# Fitting a nanobody to a LytR/AlgR response regulator

An aspartate, flanked by a leucine and an arginine, put a negative charge in one loop of this binding site, with strands and a helix nearby. The target was a LytR/AlgR family response regulator transcription factor from Chryseobacterium, possibly just one domain of it, and the binder was a nanobody.

Target sequence: MNIRTETQEYIVLDTLKFMESQLPESSFARIHKSFIVNLDRIKSIGSRNVTLLSDQEIPVGESYRTGFLQRLK

Starting nanobody: QVQLQESGGGLVQPGGSLRLSCAASGLTYGTLRSGWFRQAPGKEREFVAMISSFSGSTDYADSVKGRFTISRDNGKNTVYLQMDSLKPEDTAVYYCAAAYLLLDDDGVIQRSDSWGQGTQVTVSS

Co-folded model of the target and the binder:
């Protein structure tokens, strides 16, 4: 699959296909046991979720929130 | 209040070089992306260059590739545009732009964009 023009906004960690691809780790952060998100694509961060530029909402796990927010500083 | 301040513009001969700087102040969180746009008299503002704060990846307009280099100071929220091999066609007001996160009144962290006031670059013999 050759996707040249789309920016990847998040990855579901339960898919084995993620583990088989190379991703730019410096722009992604884990925010949930099941999700990592592209920090460049954040639209907003609420108390329990991140909204991406596509308007997709991704949940933020309680144990991930502090580290995630610190990464943004 | 977030402010972007450009500096480094001026008058230069064709073939010369200038280095623009853009300093961001008032940030609670760092920038997500920073870049440069330019506007020549009578024309629309156009994209010049961009750098991602996290990945460091860069993008350039075709008209400046190989001549302009965008870079970032890791510790100062400052973005630079090194402009080499300048041409009269590069004459424009250059604007710094940044995307960043702000905490709003409702406690939500929101993406926002800002522009600087612009710095004049004139390439003339």

All structures and binding effects here were computed, and none was measured in a laboratory. Numbering runs sequentially along each chain and follows no antibody scheme.

At the start, the nanobody's CDR2 loop and R33 met that aspartate, target D40. CDR1 lay against target L72 and K73, while CDR3 ran alongside target K43 to I45. Each round mutated the parent sequence, meaning the best nanobody so far, and was compared with it.

## The helix and the aspartate loop

Round 1 made L101E in CDR3, which ranked far worse. The leucine had rested against L72 in the target's helix, and with glutamate the complex could not be modelled reliably. A charge was probably a poor match for that greasy surface.

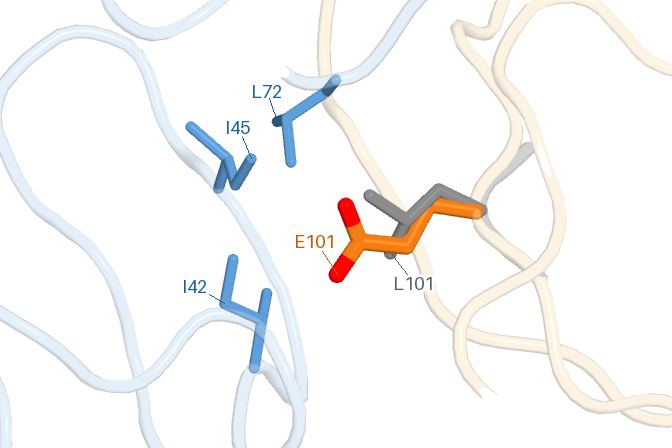
L101E overlaid on the parent's pose near target I42, I45 and L72, with the old side chain gray, the new one orange and target residues blue. Dashes in these pictures mark polar contacts in a single prediction; the text follows the consensus of the predictions, so the two can differ.

Round 2 combined S52R in CDR2 with V108I in CDR3, and predicted binding was stronger. S52 had hydrogen-bonded to target D40, whereas arginine lay against both D40 and E6, acidic neighbors that plausibly suited its positive charge. I108 added a faint touch on target G46. Neither mutation was tested alone, and both entered the parent sequence.

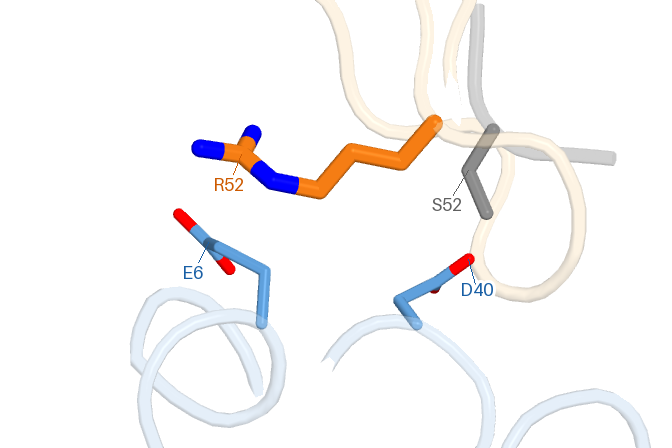
S52R beside target E6 and D40.

Round 3 introduced R111E in CDR3, and the modelled interaction got weaker. Arginine had donated a hydrogen bond to the backbone of target I42 and leaned on K43 and L53. Glutamate, which lacks a side-chain donor, kept only the main-chain bond to K43. The binder's R52 also ended up near the like-charged target R41.

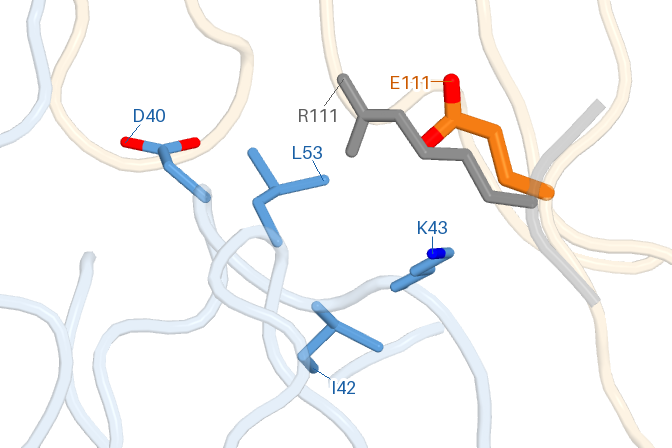
R111E with target D40, I42, K43 and L53.

## CDR1 and the target's C-terminus

In round 4, Y29E was predicted to be tolerated, with no real gain. Tyrosine had covered target L72 and K73, while glutamate formed a salt bridge with K73. The pose shifted, and the backbone bond to target L72 passed from binder G30 to T31. Gains and losses seemingly balanced, and the parent stayed.

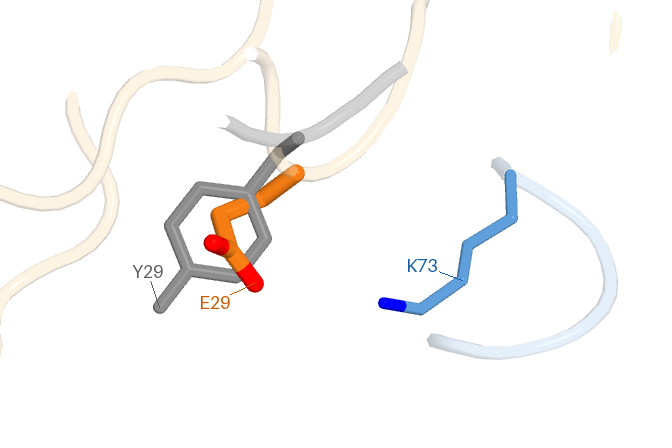
Y29E near target K73, with the old binder overlaid on the new pose.

L32V, in round 5, left predicted binding about the same and was not kept. Leucine had grazed target L39, D40 and I42, and valine settled against D40. The smaller hydrophobic side chain apparently served equally well.

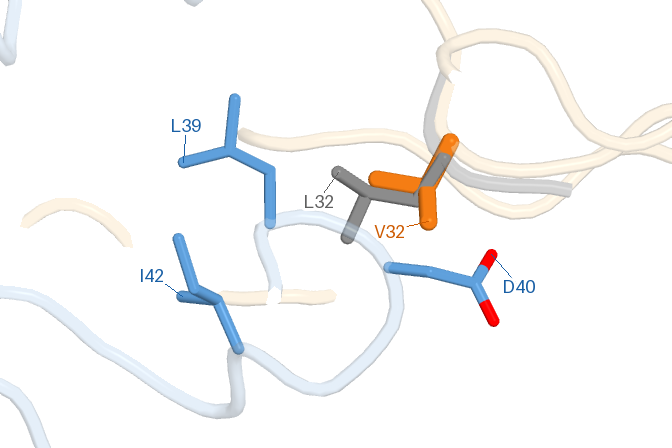
L32V beside target L39, D40 and I42.

## Along the strand edge

Round 6 tried I108Y, which ranked far worse. Isoleucine had only brushed target S44, I45 and G46, while tyrosine pressed against G46. The ring may have been too bulky beside the strand, though the contacts alone did not explain the drop.

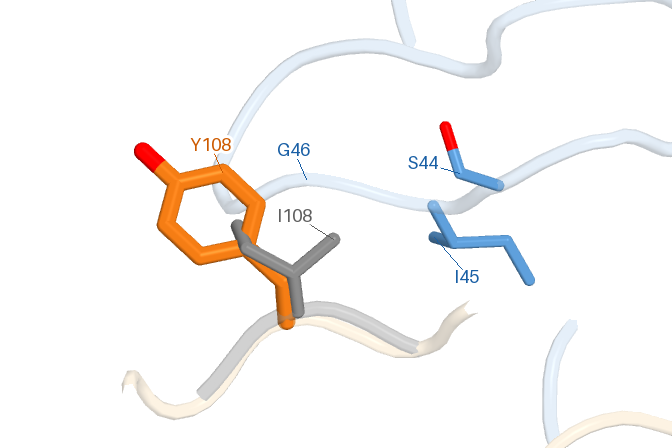
I108Y next to target S44, I45 and G46.

Round 7 paired R52N with R111F, a combination predicted to be very damaging. No dependable pose emerged. The binder had given up one arginine beside target E6 and D40 and another bonded to the I42 backbone, so either loss could have mattered.

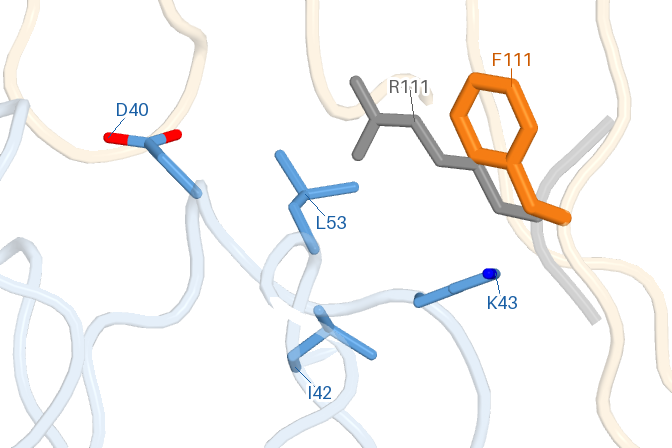
R111F overlaid on the parent's pose, with target D40, I42, K43 and L53.

## Where CDR2 sat

With T28S and F54S in round 8, predicted binding was weaker. T28 had merely skimmed target K73, and serine made no lasting contact. F54 had nestled among target S27, L39, D40 and L72, a patch the small serine could hardly reach. Losing the ring was the likelier cause, although the pair was not separated.

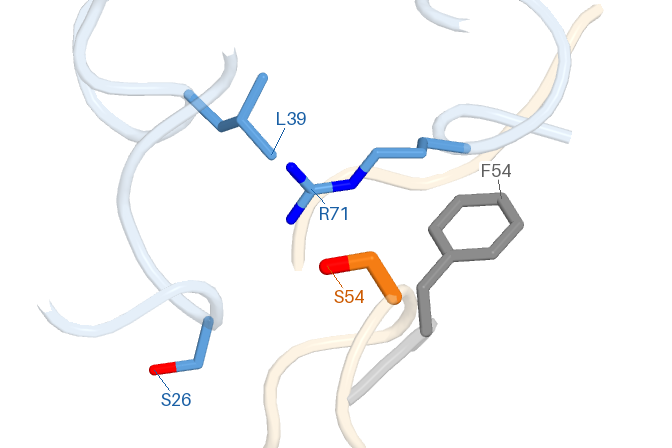
F54S near target S26, L39 and R71, with the old binder overlaid on the new pose.

Round 9's S55R was expected to reduce affinity. Serine had hydrogen-bonded to target D40 through both backbone and side chain. Arginine lost those bonds and reached to target P24, suggesting that a small polar residue fitted this spot better.

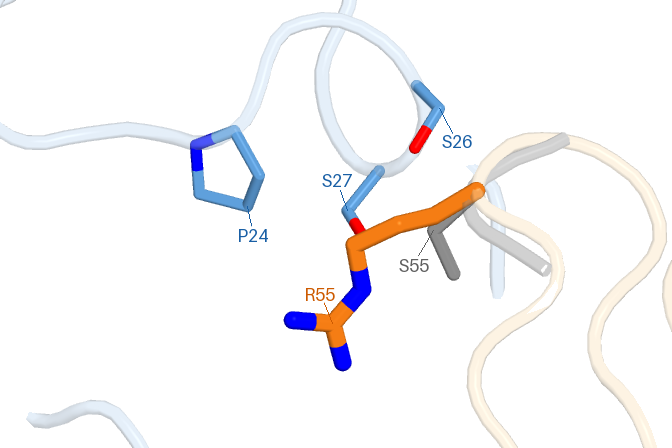
S55R near target P24, S26 and S27, with the old binder overlaid on the new pose.

## CDR3 position 111

Round 10 made R111A, which ranked far worse. No convincing pose was found. A methyl group could neither reach the backbone of target I42 nor cover K43 and L53 as arginine had.

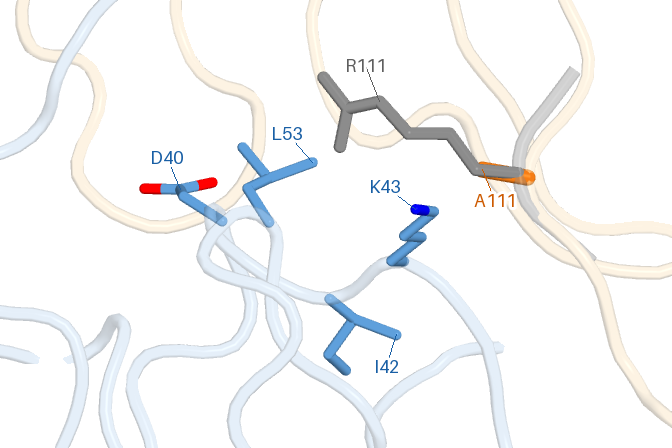
R111A with target D40, I42, K43 and L53.

After R111L in round 11, the modelled interaction got much weaker. Leucine kept the main-chain bond and the packing with target K43, but lost the I42 hydrogen bond and the L53 contact. Hydrophobic bulk apparently could not replace arginine's reach and hydrogen-bonding tip.

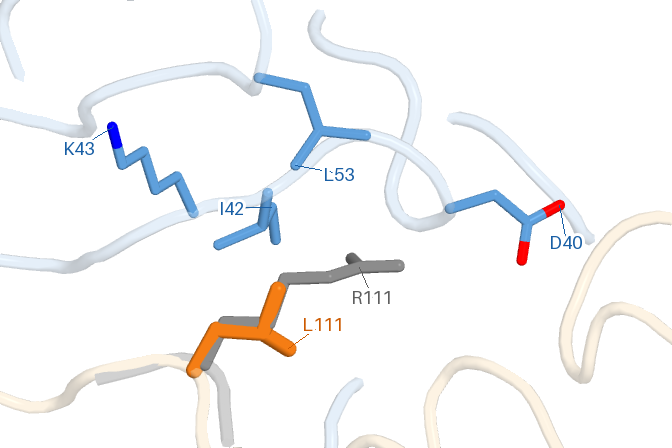
R111L with target D40, I42, K43 and L53.

## Across the three loops

Round 12 combined Y29I and Q110R, and predicted binding was far weaker. The model could not place this nanobody with confidence. Y29 had lain on target L72 and K73, and Q110 had lightly touched K43 and S44. A new positive charge near target K43 may have hurt, but so may the reshaped position 29.

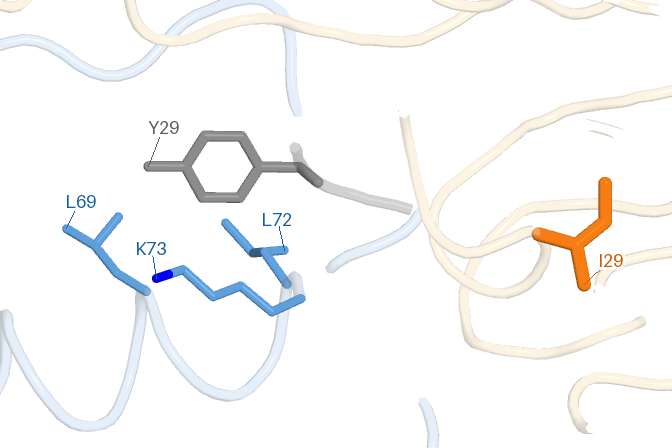
Y29I overlaid on the parent's pose, with target L69, L72 and K73.

Round 13 brought S55D and I109T, together expected to reduce affinity sharply. T109 preserved isoleucine's backbone bond and packing with target I45. D55 lost serine's bonds to target D40, and binder R52 lost its packing there too. Repulsion between the aspartates was plausible, though the more polar T109 could also have contributed.

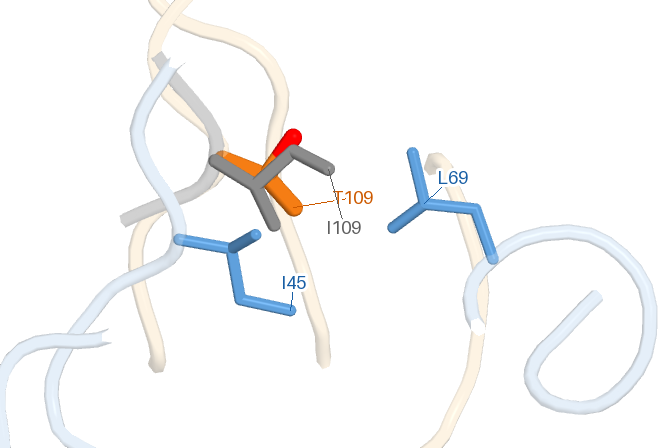
I109T beside target I45 and L69.

In round 14, L32S with S57L ranked far worse. S32 retained just a faint touch on target D40, while L57 made firmer contact with target E6 than serine had. Binder R111 lost its hold on target I42 and L53, hinting that the disturbance spread beyond the mutated sites.

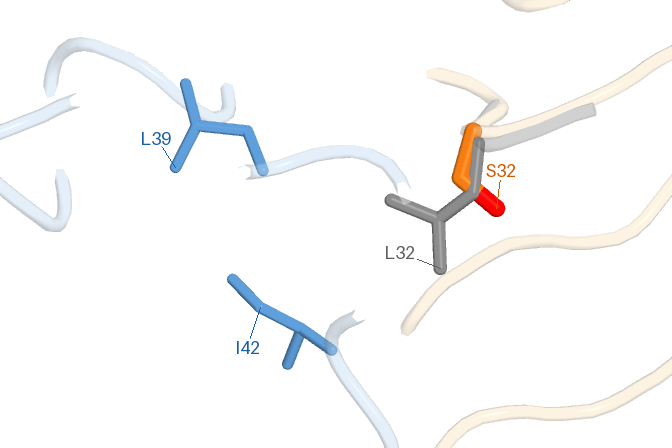
L32S near target L39 and I42.

## Around the C-terminal helix

Round 15 made Y29F, and the modelled interaction got stronger. The ring moved from target L72 to L69 while staying against K73. Binder T31 took over G30's backbone bond to target L72, and binder L32 and R33 settled against target I42 and D40, respectively. Dropping the hydroxyl may have let the ring sit on a more hydrophobic patch. F29 joined the parent sequence.

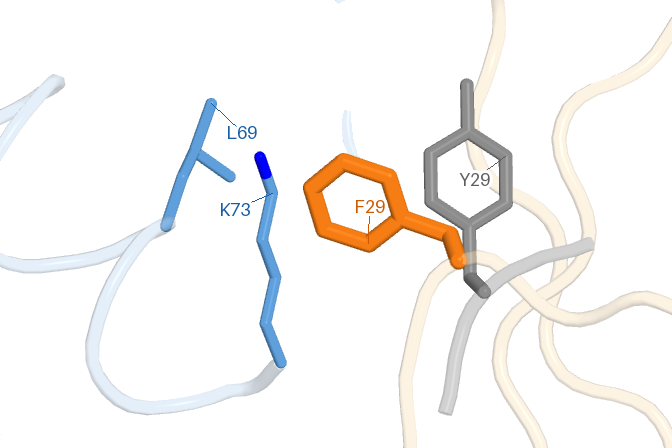
Y29F near target L69 and K73, with the old binder overlaid on the new pose.

Round 16 coupled T31I with F54I, and predicted binding was weaker. I31 lost the backbone bond to target L72. F54 had by then spanned target A29, L39, F68, R71 and L72, but isoleucine reached only the last two. Either loss could have been responsible.

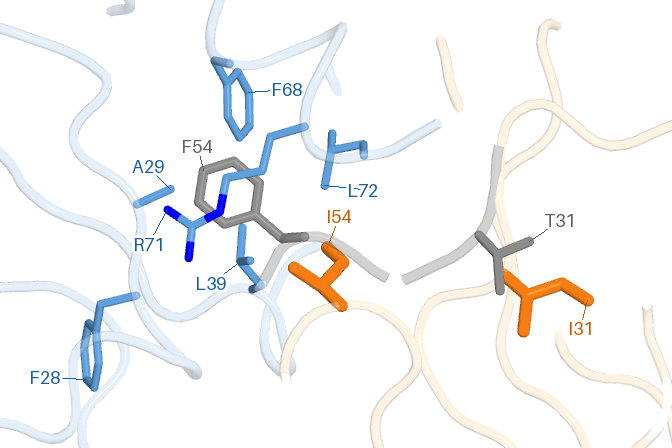
F54I and T31I with target F28, A29, L39, F68, R71 and L72.

F29V and T31I, in round 17, were predicted to be highly damaging. Valine touched target L72 in place of L69 and K73, and I31 again lacked the backbone bond. The pose shifted, bringing binder R33 near the like-charged target R41.

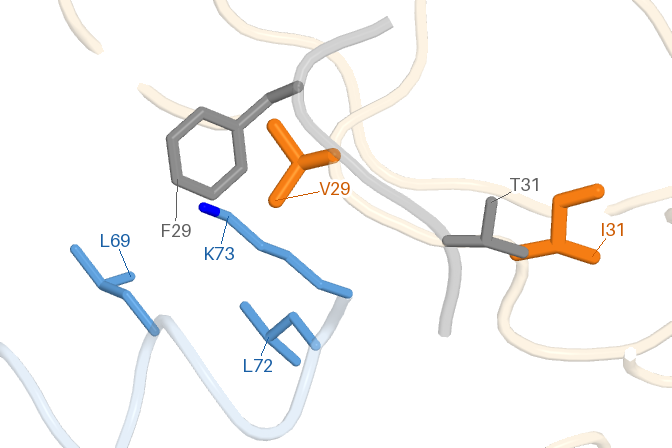
F29V and T31I near target L69, L72 and K73.

Round 18 tried A99T in CDR3, which ranked worse. Neither residue kept any contact with the target, so the effect was presumably indirect. Binder F29 slipped from target L69 to L72, and the backbone bond to L72 reverted from binder T31 to G30.

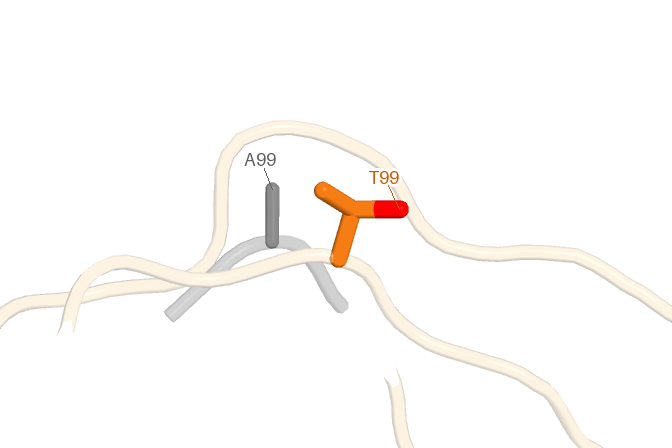
A99T, with no target residue close enough to be drawn.

Round 19 tested T31I alone, and predicted binding was much weaker. The pose shifted, position 31 lost its bond to target L72, and binder F29, L32 and R33 lost their packing with target L69, I42 and D40. Since that bond used the backbone, threonine probably helped by shaping CDR1. The contacts did not explain why the loss was milder alongside F54I.

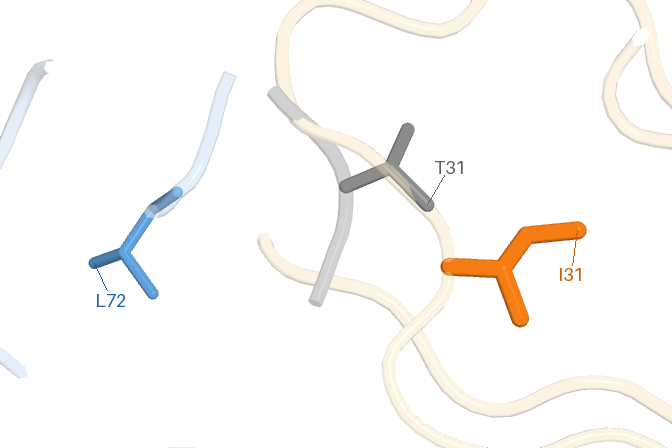
T31I near target L72.

## What this target wants

The best design carried Y29F, S52R and V108I. It ranked far better than the start, with a moderately confident predicted interface.

Final nanobody: QVQLQESGGGLVQPGGSLRLSCAASGLTFGTLRSGWFRQAPGKEREFVAMIRSFSGSTDYADSVKGRFTISRDNGKNTVYLQMDSLKPEDTAVYYCAAAYLLLDDDGIIQRSDSWGQGTQVTVSS

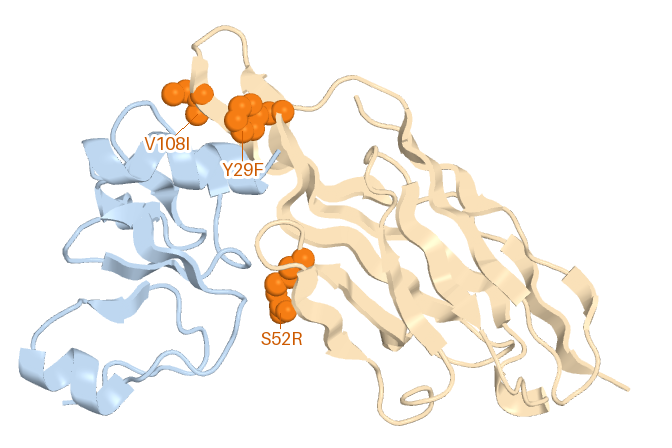
The final complex, with the target pale blue, the binder pale orange and side chains that differ from the start as orange spheres.

Around the target's helix, the predictions favored hydrophobic binder side chains: F29 against L69 and K73, L101 against L72, and the broad ring of F54 spanning L39, F68 and L72. Position 29 also tolerated glutamate in place of tyrosine. In the rest of CDR1, they favored threonine at 31 and leucine or valine at 32.

At target D40, they favored positive partners, with binder R33 and R52 both forming salt bridges in the final model, and a small serine nearby at 55. Along the strand, binder I109 paired backbones with target I45, while R111 paired with K43 and hydrogen-bonded to the backbones of D40 and I42. Every replacement tried for that arginine ranked worse.

The predictions argued against an acid at binder position 101, tyrosine at 108, arginine at 55, isoleucine at 31 and threonine at 99, the last despite its lack of contact with the target.